The target is a Toprim domain-containing protein from Bacteroidales, possibly just one domain of it.

Target sequence: MSFKGCIAPKAVTTIKRGADRLQIFEGFMDFLSWQTLNPSSTCDAIVLNSLALLPRIKEQIAGYREVESFLDNDDAGHKSFAVLKQMLPQIVDGAVRYREHKDLNEWLVAQSQLKCKQPLLPTTKRGIRR

Starting nanobody, numbered sequentially rather than by an antibody scheme: QVQLQESGGGLVQPGGSLRLSCAASGRTLRGRPASWFRQAPGKEREFVATAMPRRDNTFYADSVQGRFTVSRDNAKNTVYLQMNSLKPEDTAVYYCAIAGLNPSGKLVFYWGQGTQVTVSS

Folding the sequences together gives this model.
């Protein structure tokens, strides 16, 4: 038997905290940025990992009182939000918060220099070479 | 430069337990999210668990909820993953990842080299 011949299924990541509100993130950095800025947040979360997985969450998102999405500001993200809107007409488009940025992570880092003020290492800045 | 060094992997029978450690050197983990990911052969890397900087602020993938516990010890500059009730599906290379800023100011993960966990009879 070999795992090399199997197609590895992609799956969304669900983080359940028992909430009736849901936030949908495109990637983990977006989710972690949001949680860093909002440490008291107790919303449930979905991290898509791939926009191709959107159809798999249709039944899950319908069970929430409020849903807000935080997709990238590119053509794929905009088309995917339109699909989400068809699935759940009351969904809130969180991407309006960062129209001038490529994604939520860029925007949240720019807004929250205090929470990311100490750089995690390694940084790519160089010291004097000698 | 910060280095992340995972340890504690190995071979274990189904139902067994392992404790992984990720020691950071060069900079403090204090104030930073620390995460575990894993990658099984032929699969994409997937999220396992995160310890946020505040105590008791942890997140888990559904597949490990209730079996794995992530914790941090800021004094030792180390994050841990306690893995109980291990299943063959948990077989993977486990990676430690620390959130940090790149030169453009964007929050990204910095990764360790990984430690192999094998769950087999």
């Amino acid at each position: 038997m070999s795992f090399k011949g199997c197609i590895a299924p992609k799956a969304v990541t669900t983080i359940k905290r028992g909430a009736d509100r849901l936030q949908i993130f495109e990637g983990f950095m977006d989710f972690l940025s949001w949680q860093t800025l909002n440490p008291s947040s107790t919303c449930d979360a979905i991290v898509l990992n791939s926009l191709a997985l959107l159809p798999r969450i249709k039944e899950q998102i319908a069970g929430y009182r409020e849903v807000e999405s935080f997709l990238d500001n590119d053509d794929a993200g905009h088309k995917s939000f339109a699909v989400l809107k068809q699935m759940l007409p009351q969904i809130v488009d969180g991407a309006v918060r960062y129209r001038e940025h490529k994604d939520l992570n860029e925007w949240l880092v720019a807004q929250s220099q205090l929470k990311c003020k100490q750089p995690l290492l390694p940084t790519t800045k160089r010291g004097i070479r000698r | 430069q910060v280095q992340l060094q995972e340890s504690g992997g190995g071979l274990v029978q189904p139902g067994g337990s392992l404790r992984l450690s990720c020691a950071a050197s060069g900079r403090t983990l204090r104030g930073r999210p620390a995460s575990w990911f894993r990658q099984a052969p032929g699969k994409e890397r997937e999220f396992v668990a995160t310890a946020m900087p505040r105590r008791d602020n942890t997140f888990y993938a559904d597949s490990v909820q209730g079996r794995f516990t992530v914790s941090r010890d800021n004094a030792k500059n180390t994050v841990y993953l306690q893995m109980n009730s291990l299943k063959p599906e948990d077989t993977a290379v486990y990676y430690c990842a620390i959130a940090g800023l790149n030169p453009s100011g964007k929050l990204v993960f910095y990764w360790g080299q990984g430690t192999q966990v094998t769950v087999s009879s």

All structures and binding outcomes here are computed predictions, not experimental measurements.

The first mutant puts isoleucine in place of both Leu101 and Leu107 in the nanobody's CDR3. Leu101 grazes the target's Val109 and Leu120, while Leu107 rests on target Met29 and hydrogen-bonds through its backbone to Asn105. Predicted affinity decreases relative to the starting design, which remains the reference. Ile101 meets target Leu120 and Leu121, and Ile107 keeps the backbone bond but trades Met29 for Ser33, Leu108 and Val109. The nanobody shifts and its Glu44 leaves target Lys10, so the new packing may come at the expense of the wider fit.

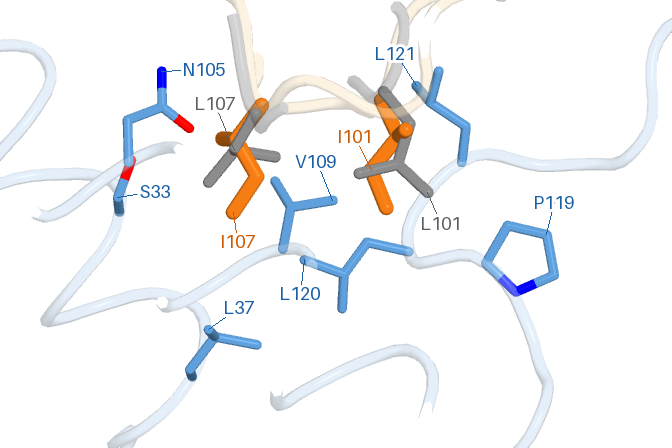
Isoleucine at 101 and 107 near target Ser33, Asn105, Val109, Leu120 and Leu121, with old side chains gray, new ones orange and target residues blue. Each close-up shows one of several predicted models, with close polar atoms joined by dashes; some don't hold up in repeat predictions, and the text doesn't count them.

Glycine in place of CDR3's Tyr110 removes a ring that lies against target Pro122. This is predicted to weaken binding. Gly110 makes no lasting contact and the nanobody moves, plausibly because the ring helped seat the loop.

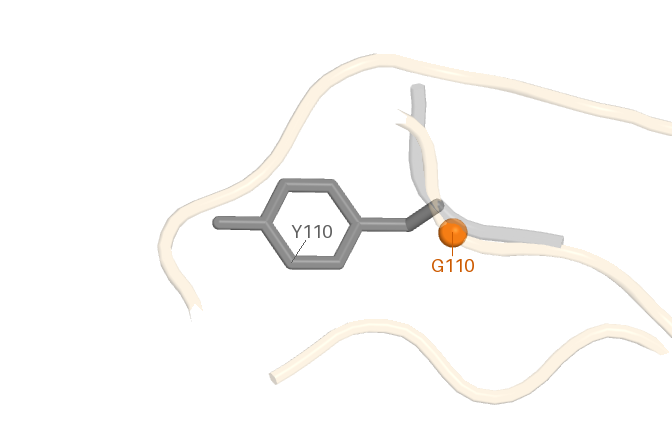
Glycine in place of Tyr110, with the old binder overlaid on the new pose and no target residue near enough to draw.

Next come isoleucine in place of Leu101 and aspartate in place of Gly105, both at CDR3 positions that brush target Val109. Predicted affinity is essentially unchanged, and the reference stays. In a shifted pose, Ile101 skims target Ser112, while Asp105 contacts Val109 and hydrogen-bonds to Gln113. The new bond may only repay the cost of taking a carboxylate out of water.

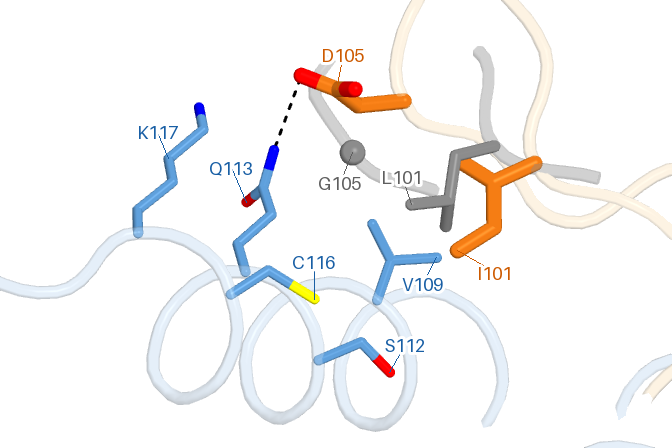
Ile101 and Asp105 near target Val109, Ser112 and Gln113.

Another mutant has asparagine in place of the lightly engaged Leu101 and valine in place of Leu107, the partner of target Met29 and Asn105. Predicted affinity decreases sharply. The pose moves and Asn101 has no stable partner, although Val107 keeps both contacts. A short, branched side chain may fit poorly at 107, but the contacts do not explain so large a loss.

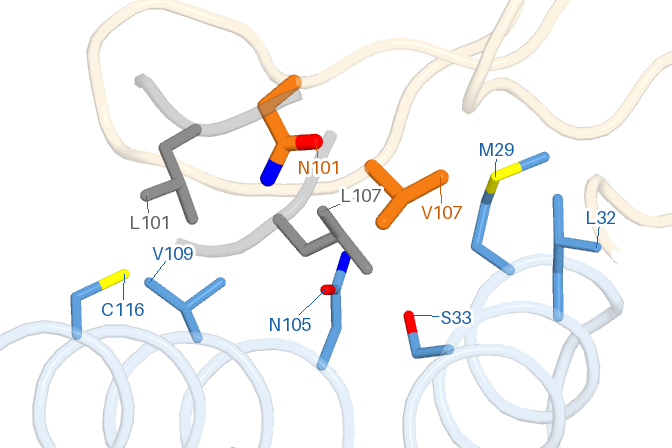
Asn101 and Val107 with target Met29, Leu32, Asn105 and Val109.

In CDR2, arginine goes in place of Asn57, which only just reaches target Arg17 and Pro39. The change is predicted to strengthen binding, and this mutant becomes the reference. As the nanobody resettles, Arg57 lies against target Pro39 and hydrogen-bonds to the Gln35 side chain and the backbone of Gln35, Pro39 and Ser41. Its long reach and hydrogen-bond donors suit backbone carbonyls, apparently outweighing the nearby positive charge of target Arg17.

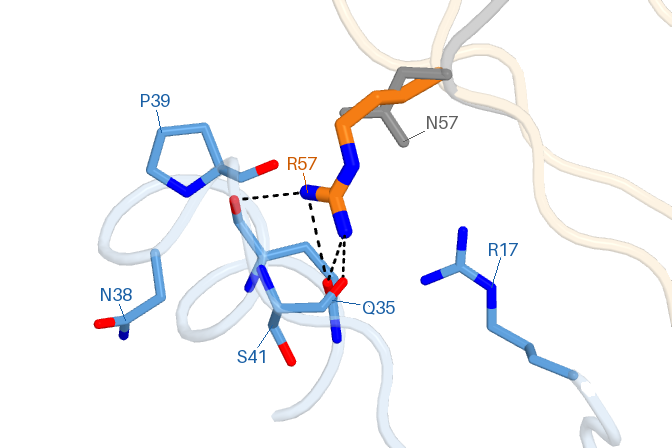
Arginine in place of Asn57 among target Arg17, Gln35, Pro39 and Ser41.

Tyrosine in place of Phe59 adds a hydroxyl to the CDR2 ring that sits against target Ile15, Arg17, Phe31 and Gln35. Binding is predicted to weaken greatly. Tyr59 keeps those neighbors and hydrogen-bonds to Gln35, but the nanobody's Arg57 loses its bonds to that residue. The hydroxyl probably disrupts a more valuable network than it creates.

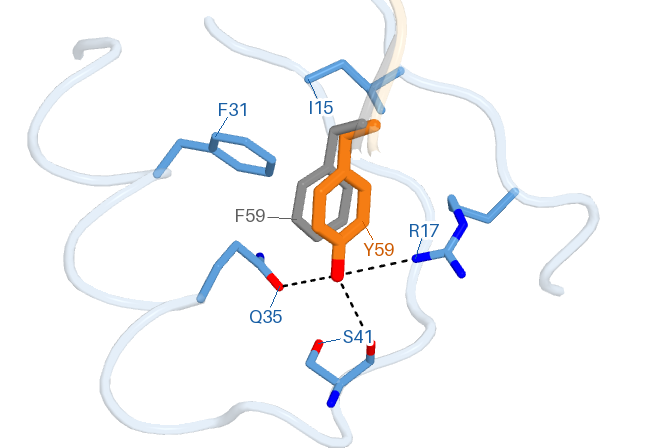
Tyrosine in place of Phe59 beside target Ile15, Arg17, Phe31 and Gln35.

Glutamine in place of the same Phe59 is paired with isoleucine in place of Phe109, a CDR3 residue that covers target Phe28, Met29 and Leu32. Predicted affinity decreases steeply. The nanobody cannot be placed reliably, so its new contacts are unknown. Withdrawing both rings likely leaves hydrophobic target surface poorly covered, though their shares cannot be separated.

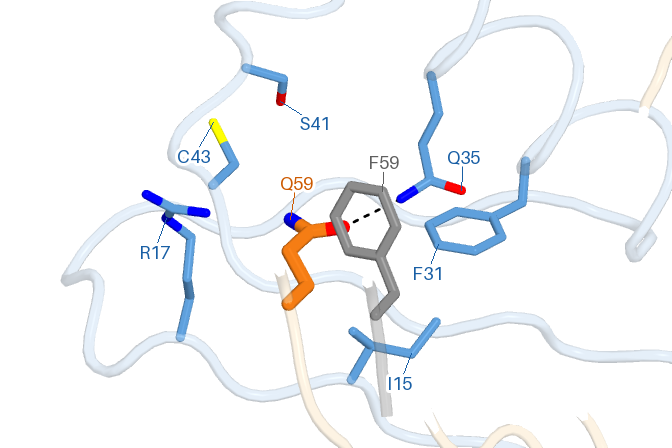
Glutamine in place of Phe59 with target Ile15, Arg17, Phe31 and Gln35.

The next mutant has glutamine in place of CDR2's Arg55, which has no regular partner, and tyrosine in place of Leu101, which skims target Val109. Together they are predicted to weaken binding. Gln55 is also unengaged, and Tyr101 only brushes target Ser112. These sparse contacts offer no explanation.

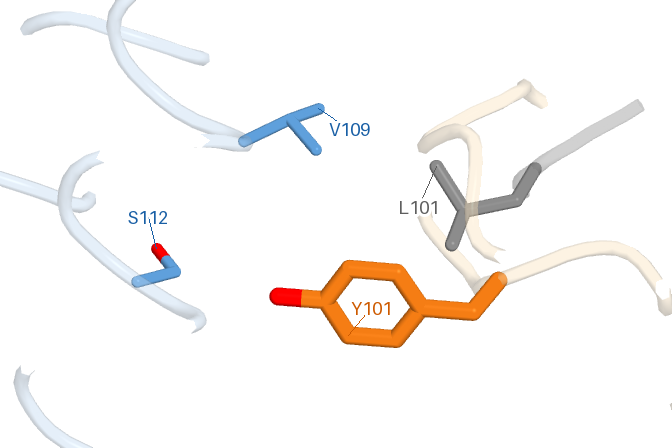
Tyrosine in place of Leu101 near target Val109 and Ser112.

Glutamine in place of Arg57 alters the residue bonded to target Gln35, Pro39 and Ser41. Predicted affinity decreases. Gln57 retains only the bond to the Pro39 backbone, and the nanobody's Asp62 loses a salt bridge to target Lys16. A shorter, neutral side chain seems unable to span this site.

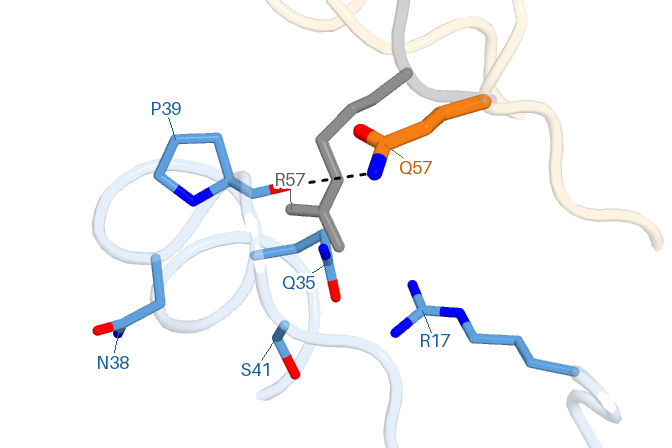
Glutamine in place of Arg57 facing target Gln35, Pro39 and Ser41.

Tryptophan in place of the unengaged Arg55 comes with tyrosine in place of Arg57, the link to target Gln35, Pro39 and Ser41. The pair is predicted to weaken binding severely, and no dependable arrangement of the complex emerges. Stiff rings are unlikely to reproduce arginine's hydrogen bonds, and their bulk may crowd CDR2.

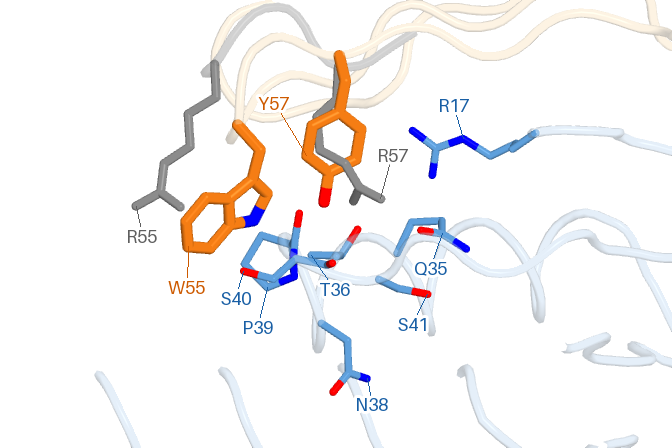
Trp55 and Tyr57 overlaid on the earlier pose near target Gln35, Pro39, Ser40 and Ser41.

Arginine then goes in place of both Thr50 in CDR2, which grazes target Phe28 and Leu32, and Lys106 in CDR3, which grazes target Asn105. There is a large decrease in predicted affinity, and the binding position is uncertain. A bulky charge at 50 would face hydrophobic residues, making it the likelier cause, though neither change is tried alone.

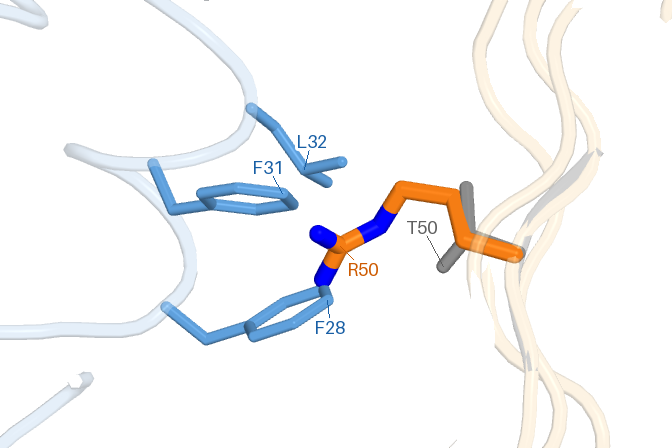
Arginine in place of Thr50, overlaid on the earlier pose, by target Phe28, Phe31 and Leu32.

Asparagine in place of Arg32, a CDR1 residue with no persistent contact in the reference, accompanies proline in place of Leu101, at the fringe of target Val109. Predicted affinity increases, and both changes enter the reference. Neither new residue holds on to the target, but the nanobody's Lys106 now settles against target Asn105. The benefit is probably indirect, perhaps from proline stiffening CDR3, and cannot be assigned to either change.

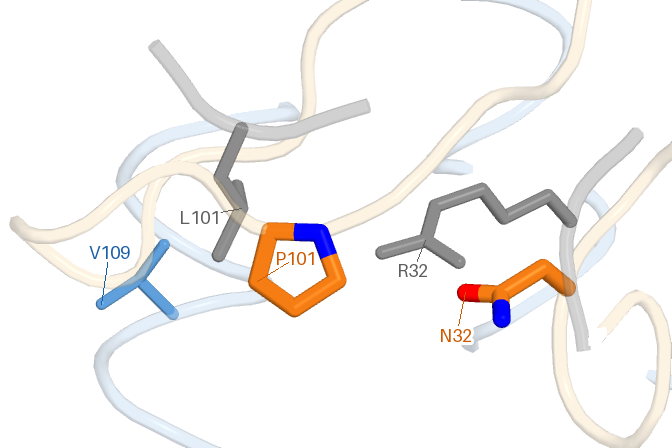
Asn32 and Pro101, with target Val109.

In CDR3, glutamine goes in place of Ala99, which lightly touches target Met29 and Leu32, and phenylalanine in place of Leu107, which now contacts target Met29, Leu108 and Asn105. This mutant is predicted to weaken binding. Gln99 meets Met29 and hydrogen-bonds to target Ser33. Phe107 keeps its backbone bond and lies on target Leu108 and Val109, but leaves Met29, while Lys106 slips off target Asn105. The added bulk may push the loop out of position.

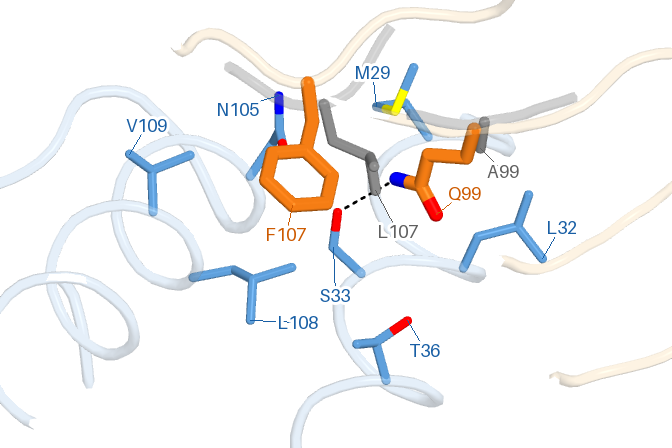
Gln99 and Phe107 among target Met29, Ser33, Asn105, Leu108 and Val109.

Leucine in place of Lys106, which rests on target Asn105, is combined with serine in place of Phe109, over target Phe28, Met29 and Leu32. Predicted affinity decreases markedly, with no trustworthy pose to inspect. Small, polar serine is probably poor cover for that hydrophobic patch, although losing the lysine may also matter.

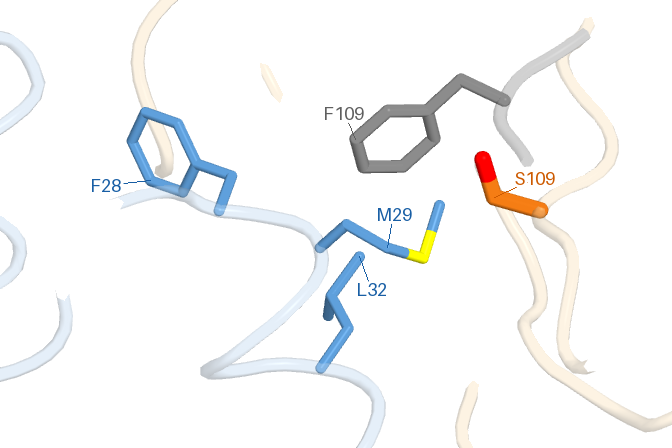
Serine in place of Phe109 facing target Phe28, Met29 and Leu32.

Isoleucine in place of Arg57, with its bonds to target Gln35, Pro39 and Ser41, joins arginine in place of Gly105, at the edge of target Val109. These changes are predicted to weaken binding. Ile57 only leans on Pro39, Arg105 skims target Val109 and Gln113, and the nanobody's Leu107 leaves target Leu108. The missing hydrogen bonds are a likely cause, as with glutamine at 57.

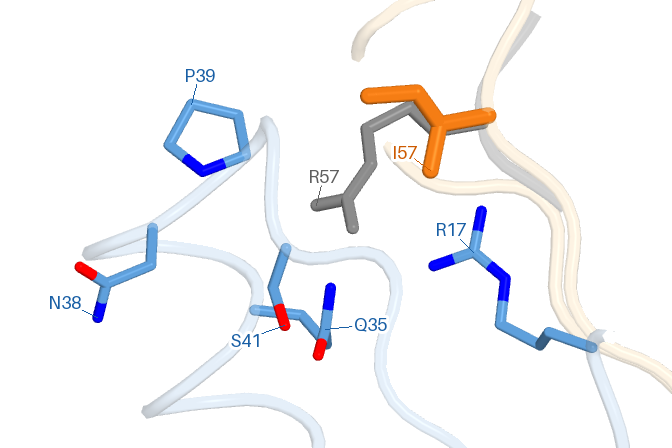
Isoleucine in place of Arg57 near target Gln35, Pro39 and Ser41.

A further mutant has glycine in place of CDR2's Asp56, which lacks a consistent partner, and methionine in place of Phe109, on target Phe28, Met29 and Leu32. Predicted affinity increases, making this the reference. Gly56 stays unengaged, Met109 covers Phe28 and Met29 without Leu32, and the nanobody's Thr58 gains a backbone hydrogen bond to target Arg17. Glycine may let CDR2 turn more easily while methionine molds to the patch, but their effects are not separated.

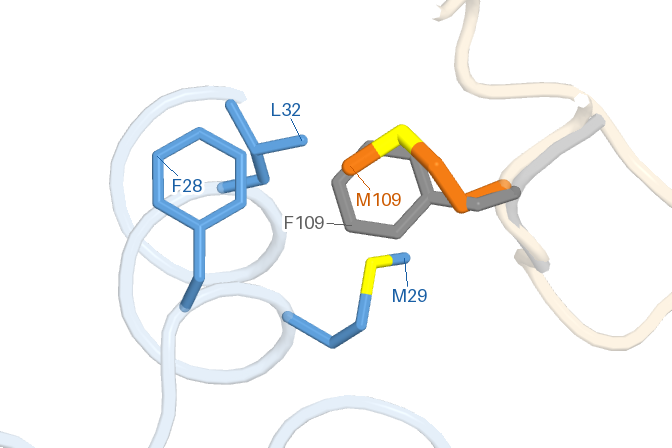
Methionine in place of Phe109 with target Phe28, Met29 and Leu32.

Proline in place of Gly105, near target Val109, comes with aspartate in place of Leu107, which contacts target Met29 and Asn105. Binding is predicted to weaken substantially. Pro105 brushes target Asn105, and Asp107 stays on Met29 but loses the backbone bond. The nanobody shifts, bringing its Met52 onto target Thr36 while its Arg55 and Thr58 lose hydrogen bonds to target Ser40 and Arg17. A charge against methionine and a constrained backbone could both be responsible.

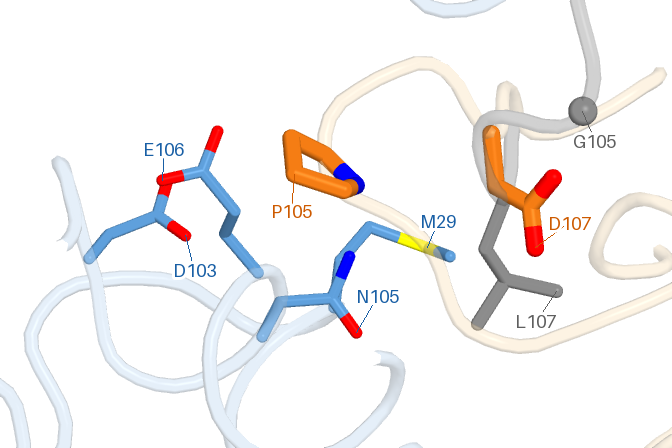
Pro105 and Asp107 near target Met29, Asp103 and Asn105, with the old binder overlaid on the new pose.

The best design carries Asn32, Gly56, Arg57, Pro101 and Met109. It has a confidently modelled interface and far higher predicted affinity than the starting nanobody.

Final sequence: QVQLQESGGGLVQPGGSLRLSCAASGRTLRGNPASWFRQAPGKEREFVATAMPRRGRTFYADSVQGRFTVSRDNAKNTVYLQMNSLKPEDTAVYYCAIAGPNPSGKLVMYWGQGTQVTVSS

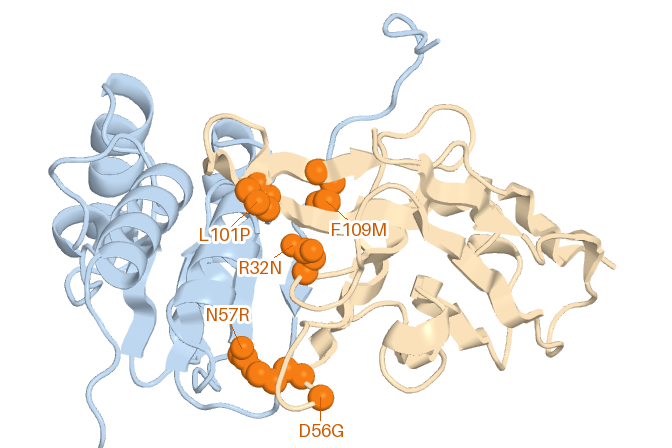
The final complex, with the target pale blue, the nanobody pale orange and side chains that differ from the start as orange spheres.

For this target, the predictions favor hydrophobic cover flanked by well-placed hydrogen bonds. In CDR2, they favor arginine at 57, reaching target Gln35, Pro39 and Ser41, and phenylalanine at 59, against target Ile15, Arg17, Phe31 and Gln35. In CDR3, they favor leucine at 107, on target Met29 with its backbone bonded to Asn105, and a sizable nonpolar residue such as methionine at 109, over target Phe28 and Met29. The unchanged framework contributes too: Phe37 and Phe47 meet target Phe28, and Asp62 pairs with target Lys16. Asn32, Gly56 and Pro101 belong to favored combinations without contacting the target themselves.

The predictions argue against a hydroxyl on the ring at 59, glutamine at 57 and glycine at 110. From paired changes, and so less certainly, they also disfavor arginine at 50, isoleucine or serine at 109, and the other replacements tried at 57, 59, 106 and 107. A new contact is a poor trade when it displaces those already holding the loops.